The target is General stress protein 14, from the Terrabacteria group.

Target sequence: MTTTAVLLFHPHLDASRVNARLAQAARSAGTPERPLEVRDMYGLYPDFRIDVAAEHAVLEACDRIVLQFPMYWYSSPALLKQWEDDVLTYGWAYGPAGTALHGKELALAVSSGSSAENYTHSGSVHYGPHELLRPFQATSGLIGTRFITPFITAGTMGLADEELAERAQAYTTWLAAPDHPELGVFE

Starting minibinder sequence: SDDDDDRRRDRRFYRSLRGLSREEREAARLKYARELQREEDRRKARRARRLERRARRGSGATRRERRRDEREERRDDRMNGLIEYLSRDFI

Co-folded model of the target and the binder:
């Protein structure tokens, strides 16, 4: 039995087309045998005052942690950084006794506006999405999670409704998969 | 210049947002971002064809060609930054 927590970090979810649709798909992906909870983090913590004990309880109860967010400044919205700072504490997430997250999956579901070809060495961004997400992979190593190949949705400004529906179905399928490949170092 | 034209176009866009509702501003930002993405795609296609012709010639880039390549790259980088900014709430 695999329990999944999808932590959604979008500061204006009511304006979001892509993250709102993916969240809807995520809510439909859970089953009694593979429960899945979607948590609207900006809705829970609009003042950035994170309830660390509550977050620890959620993370301890799941096998799979999914961080879903739009790419802001080639990284994440600010609350995700605050969540890492507050929740991943010495002696719980890392350090000699800090084994609470060992062996759990950590996966990113990231969306960006411009086309995928821009996120290449020859493209306008000059870096691939995996390169931009390296700090998350480094964090995963420190806290003992398995870092899963990210689910990337690029070119979102150009997506037709039908393409968005296909991407949402792919997300449902990805979330339901019993196993995911890990992202290798420097891949 | 191309830089002056871009700046003037962008200023006109920002002025057009005055007096719009929040929903109207969001729609206008997305529409403009899509227009910029299409223009970037067209410029990239022309650049790819130019580079292909250069490769068939069998000689390296001239000084004029290198300067053009550098200018176009900087323009594309600025445009991508604006596209990402305009779309941030939508994505």
């Amino acid at each position: 039995m695999t329990t999944t927590a999808v932590l959604l970090f979008h500061p204006h979810l009511d304006a979001s087309r892509v993250n709102a649709r993916l969240a809807q798909a995520a809510r439909s992906a859970g089953t009694p045998e593979r429960p899945l909870e979607v948590r609207d983090m900006y809705g829970l913590y609009p003042d950035f005052r994170i309830d660390v004990a509550a977050e620890h309880a959620v993370l301890e109860a799941c096998d799979r942690i999914v961080l879903q967010f739009p790419m802001y400044w080639y990284s994440s919205p600010a609350l995700l950084k605050q969540w890492e700072d507050d929740v991943l504490t010495y002696g719980w997430a890392y350090g000699p006794a800090g084994t609470a997250l060992h062996g759990k999956e950590l996966a990113l579901a990231v969306s960006s506006g411009s086309s995928a070809e821009n996120y290449t060495h020859s493209g306008s961004v000059h870096y691939g999405p995996h390169e931009l997400l390296r700090p998350f992979q480094a964090t995963s190593g420190l806290i003992g999670t398995r870092f899963i190949t990210p689910f990337i949705t690029a070119g979102t400004m150009g997506l037709a409704d039908e393409e968005l529906a296909e991407r949402a179905q792919a997300y449902t399928t990805w979330l339901a998969a019993p196993d995911h490949p890990e992202l290798g170092v420097f891949e | 210049s191309d830089d002056d034209d871009d700046r003037r176009r962008d200023r006109r866009f920002y002025r057009s947002l005055r007096g719009l509702s929040r929903e109207e501003r969001e729609a206008a930002r997305l529409k403009y971002a899509r227009e910029l993405q299409r223009e970037e795609d067209r410029r990239k296609a022309r650049r790819a064809r130019r580079l292909e012709r250069r490769a068939r010639r069998g000689s390296g880039a001239t000084r004029r060609e290198r300067r053009r390549d550098e200018r176009e790259e900087r323009r594309d980088d600025r445009m991508n930054g604006l596209i990402e900014y305009l779309s941030r709430d939508f994505i």

All structures and binding outcomes here are computed predictions, not measurements.

The first candidate carries the binder replacements R22Y+E40Q+I91M, and predicted binding is essentially unchanged. Positions 22 and 40 lie in the binder's second helix, and 91 is its last residue. Neither this candidate nor the start is placed reliably on the target, so there are no contacts to compare. The start remains the running best.

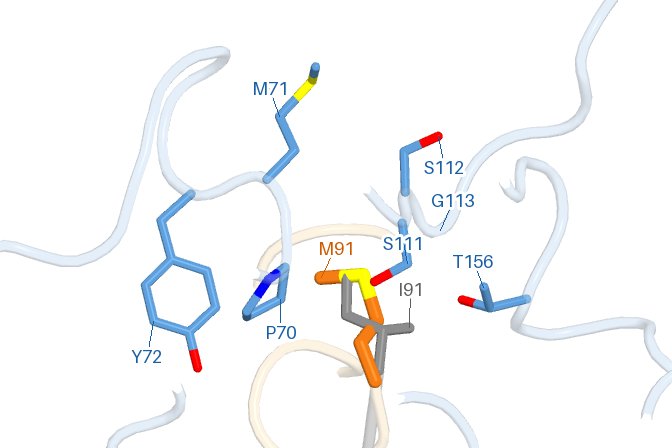
Binder I91M near target P70, S112 and T156, with the old side chain gray, the new one orange and target residues blue. Here and below, any dashes link polar atoms that lie close in one sampled model; the discussion ignores those that don't recur across predictions.

With E73R+N80Q+I83E, all in the third helix, the next candidate is predicted to be a poorer binder than the running best. Its placement is also uncertain, so contacts cannot explain the decline, and the replacements are dropped.

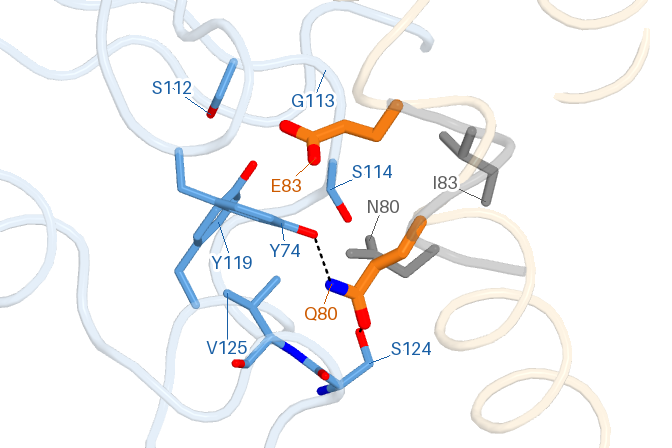
Binder N80Q+I83E near target Y74, S114 and Y119.

Predicted binding under L30M+E84Q is about the same. One replacement swaps hydrophobic side chains in the second helix, and the other removes a negative charge from the third. There is still no dependable binding arrangement, and neither is kept.

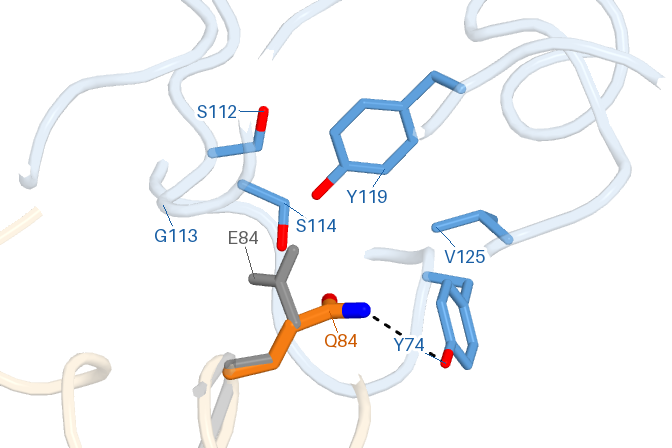
Binder E84Q near target S112, G113, S114 and Y119.

The sequence containing D77Y is predicted to bind far more tightly. The binder now takes up a defined position, with its third-helix Y77 resting against target Y74. An aromatic ring offers a broad packing surface, whereas aspartate is costly to remove from water, which probably explains the gain. This candidate becomes the running best.

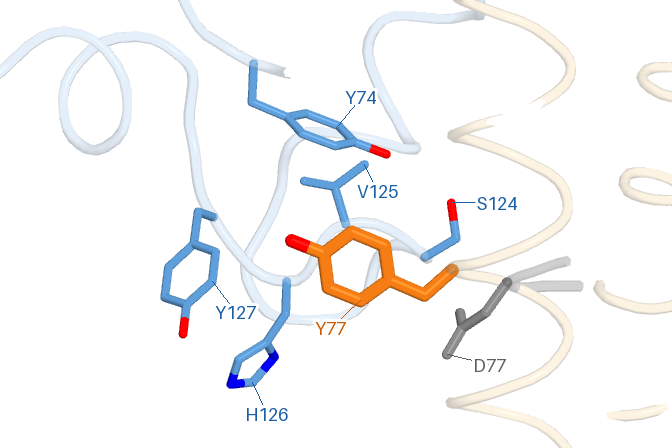
Binder D77Y near target Y74, S124 and V125.

When E26D+N80V is introduced into the running best, modelled binding declines sharply. Binder E26, in the second helix, only grazes target A15, and D26 has no lasting contact. Binder N80 has more to lose: it hydrogen-bonds to target Y74 and S114 and lies against V125. Valine's side chain cannot form such bonds and merely brushes target S114, N118 and S124. Binder Y77 also leaves target Y74, and binder R34 and E40 lose hydrogen bonds. N80V is the likelier cause, though it is not tested alone. Both replacements are discarded.

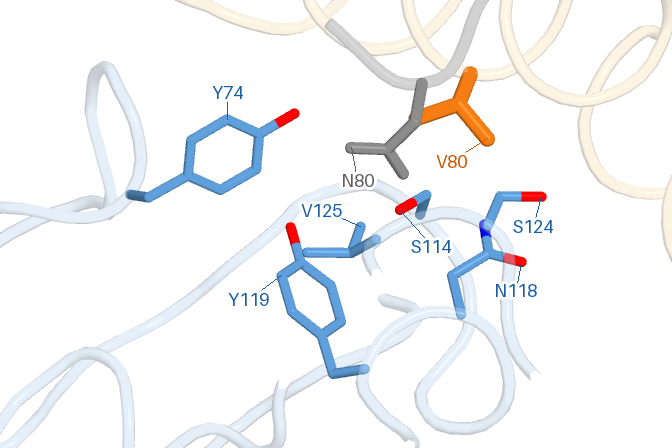
Binder N80V near target Y74, S114, N118 and S124.

With R22A+R34Q in place, the binder is expected to bind less well. Alanine removes the salt bridge from binder R22 to target D14. In the same helix, Q34 still touches target M157 and removes a positive charge close to target R17, but it lacks the arginine's hydrogen bond to the M157 backbone. Binder Y77 shifts to target S124, and both it and binder N80 lose their interactions with target Y74. These losses seem to outweigh any relief from repulsion, and the pair is not kept.

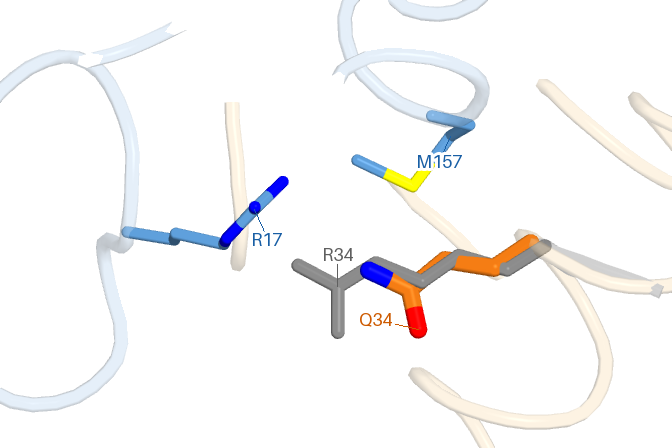
Binder R34Q near target R17 and M157, with the old binder overlaid on the new pose.

For D89K, the predicted change in binding is a decrease. Near the end of the third helix, binder D89 sits against target H12 and makes a backbone hydrogen bond to target H10. Lysine keeps only the H12 contact. Farther along the interface, binder Y77 and N80 again disengage from target Y74, suggesting that the charge reversal disturbs how the whole helix sits. D89 stays.

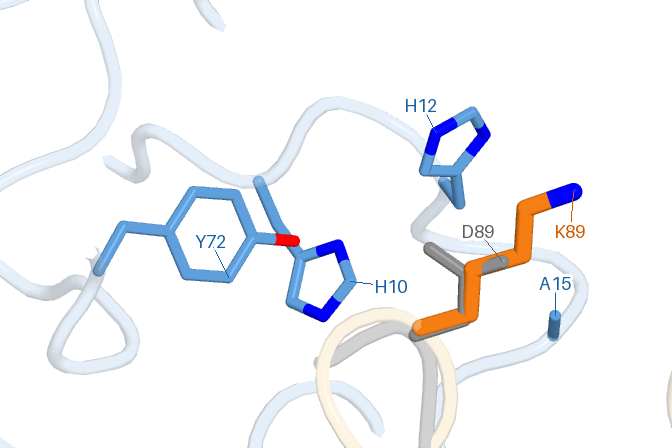
Binder D89K near target H10, H12 and Y72.

A33V+E73Q+I91N gives a candidate predicted to bind better than the running best. In the second helix, V33 meets target M157 as alanine does, but has more hydrophobic surface to offer. Binder E73 has no persistent partner, whereas Q73 hydrogen-bonds to the backbone of target S124. At the binder's tip, N91 gives up isoleucine's packing against target P70 but adds a hydrogen bond to T156, while its backbone engages target H10, S16 and N19. The new polar contacts may help, though no replacement can be credited separately. All three enter the running best.

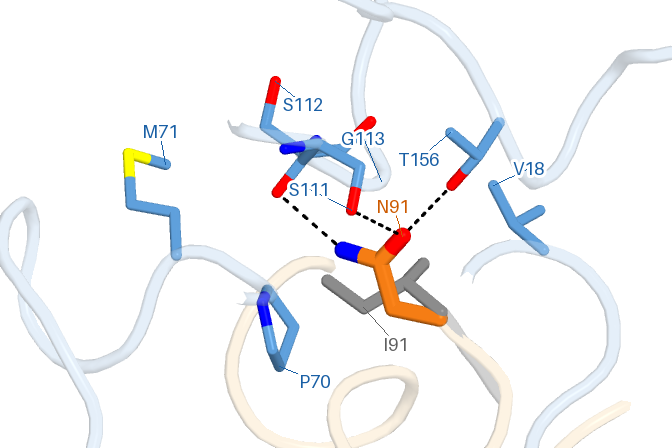
Binder I91N near target P70, S112 and T156.

Predicted binding under R22F+Y77Q+I83A is severely impaired. The binder can no longer be placed with confidence. In the running best, R22 and I83 only skim target D14 and S114 respectively, while Y77 lies against target Y74 and V125. Losing that ring is therefore the most plausible cause, although the other replacements may contribute. None is carried forward.

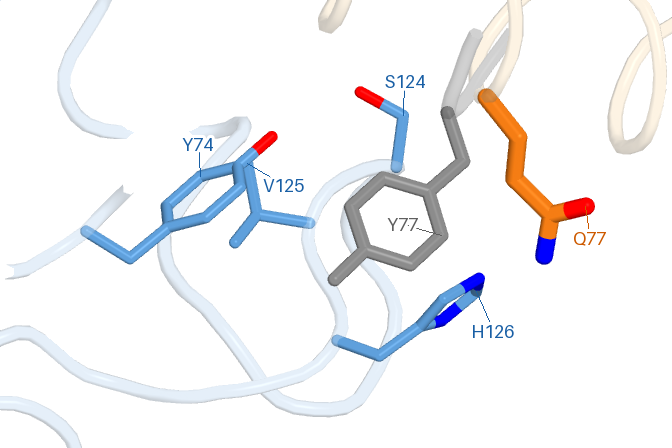
Binder Y77Q near target Y74, S124 and V125.

The sequence containing K44I+N91A is predicted to bind far more loosely. Binder K44, in the second helix, forms a salt bridge with target E117 and hydrogen bonds to S115 and N118. Isoleucine can supply neither kind of interaction and instead meets target G123 and S124. Binder A91 retains the backbone hydrogen bonds but loses the bond to target T156 and the packing against S112. The whole binder shifts, perhaps because these polar side chains help hold it in register. The running best is unchanged.

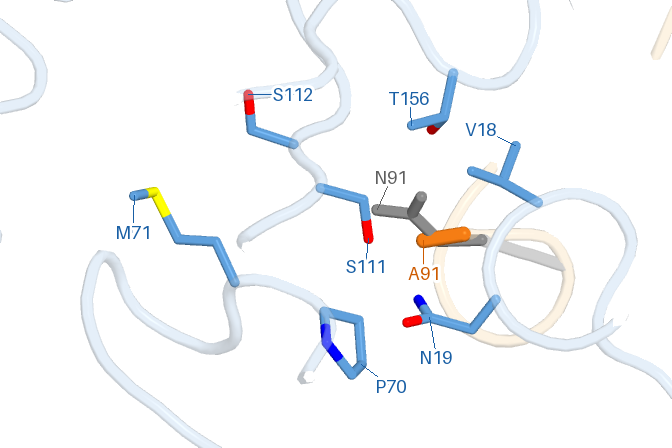
Binder N91A near target N19, S112 and T156.

When R88H alone is introduced, modelled binding declines. Either side chain at this third-helix position rests on target Y72. Nearby, the backbone of binder N91 trades its bond to target H10 for bonds to V18 and N19. These contacts do not clearly explain the decline, and R88 is retained.

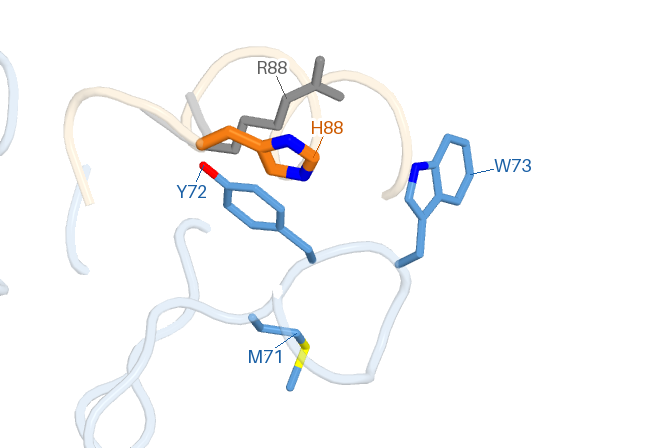
Binder R88H near target M71, Y72 and W73.

With Q37M+N80Q in place, the binder is expected to bind better. Second-helix position 37 stays against target M157, now with a nonpolar side chain that should suit it. Binder Q80 keeps the hydrogen bonds to target Y74 and S114, bonds to Y119 in place of N118, and packs more widely, against Y74, S114 and N118 as well as V125. Glutamine's extra length seems to add reach while preserving the amide that valine lacks. N80Q also appears in an earlier, poorer candidate, but with different companions and without binder Y77. Either replacement could drive the gain here, and both join the running best.

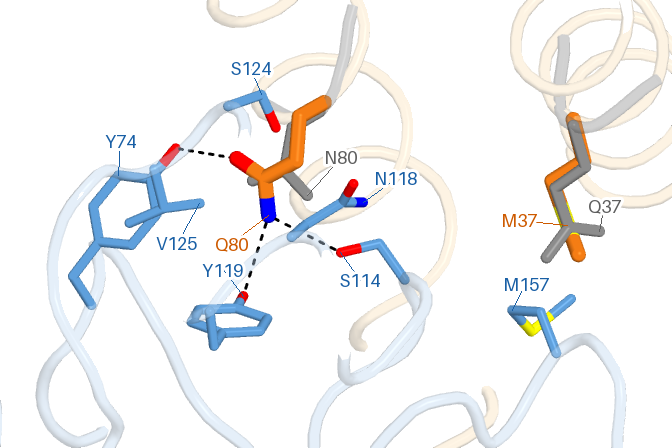
Binder Q37M+N80Q near target M157, Y74, S114 and Y119.

For M37V+E40Q+Y77D, the predicted change in binding is a large decrease. The shorter binder V37 scarcely reaches target M157, while Q40 preserves glutamate's hydrogen bond to target N118. Binder D77 exchanges the ring's packing against target Y74, S124 and V125 for glancing contact with S124 and H126. Binder Q80 also loses its bonds to target Y74 and Y119. The earlier effect of D77Y alone points to position 77 as a major cause. This candidate is set aside.

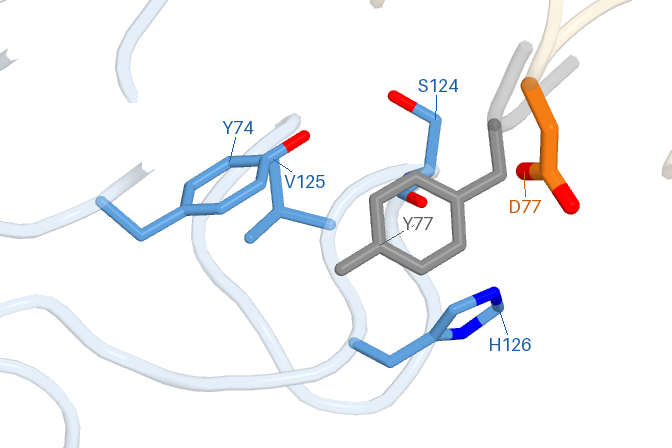
Binder Y77D near target Y74, S124, V125 and H126.

I83D+N91S gives a candidate predicted to be a far poorer binder than the running best. No reliable placement remains. Binder I83 normally lies against target S114, where an aspartate might be partly buried without a countercharge. Serine at 91 may be too short to reproduce asparagine's bond to target T156 and its fit against P70, S111 and S112. The effects cannot be separated, and neither replacement is kept.

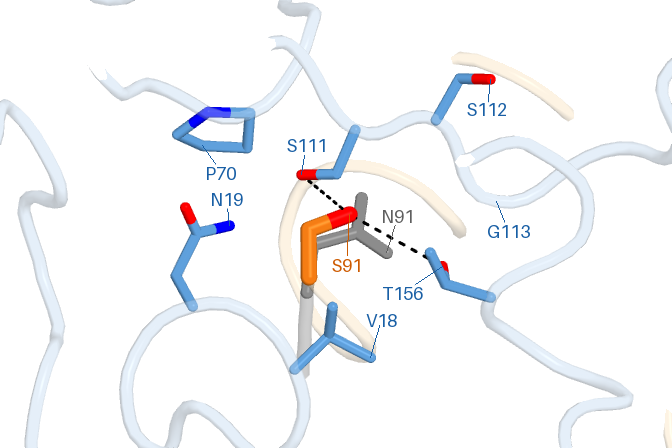
Binder N91S near target P70, S111, S112 and T156.

Predicted binding under Y77F+R88H+F90Y is roughly preserved. Binder F77 loses contact with target S124 but still covers Y74 and V125, suggesting that the ring matters more than the hydroxyl. Binder H88 stays on target Y72. At the end of the third helix, Y90 keeps phenylalanine's contact with target M157 and backbone bond to R17, adding packing against R17 and V18 and a backbone bond to V18. These additions might offset R88H, which is unfavorable alone. The running best stays as it is.

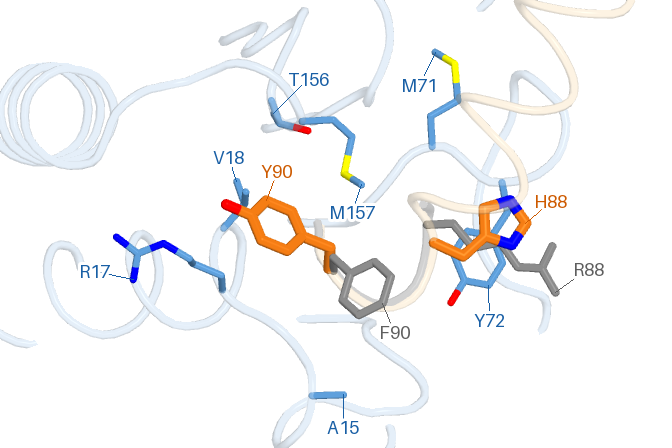
Binder R88H+F90Y near target Y72, R17, V18 and M157.

The best design overall carries A33V+Q37M+E73Q+D77Y+N80Q+I91N. It is predicted to bind far better than the start, with a confidently modelled interface.

Final sequence: SDDDDDRRRDRRFYRSLRGLSREEREAARLKYVRELMREEDRRKARRARRLERRARRGSGATRRERRRDEREQRRDYRMQGLIEYLSRDFN

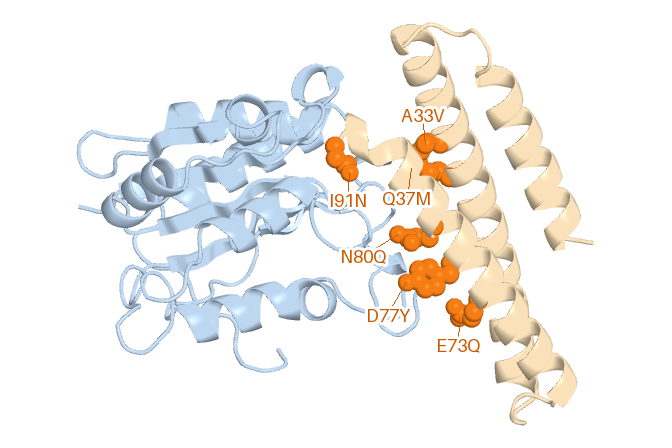
The whole final complex, with the target pale blue, the binder pale orange and side chains that differ from the start as orange spheres.

Against this target, the predictions most clearly favor an aromatic ring at binder position 77, facing target Y74 and V125. Beside it, they favor an amide at 80 to hydrogen-bond with target Y74 and S114, while binder E84 bonds to target G113, S114 and Y119. At the binder's tail, R88 rests on target Y72, and the backbone of D89, F90 and N91 engages target H10, S16, R17 and N19, with the asparagine also reaching T156. On the second helix, where the evidence comes from combined replacements, the favored pattern is hydrophobic side chains at 33 and 37 against target M157, and positive ones at 22 and 44 opposite target D14 and E117.

The predictions argue against aspartate at binder position 77, lysine at 89, and histidine at 88 on its own. Less directly, they discourage glutamine at 77, valine at 80, isoleucine at 44, alanine or an acidic residue at 83, and shrinking 91 to alanine or serine.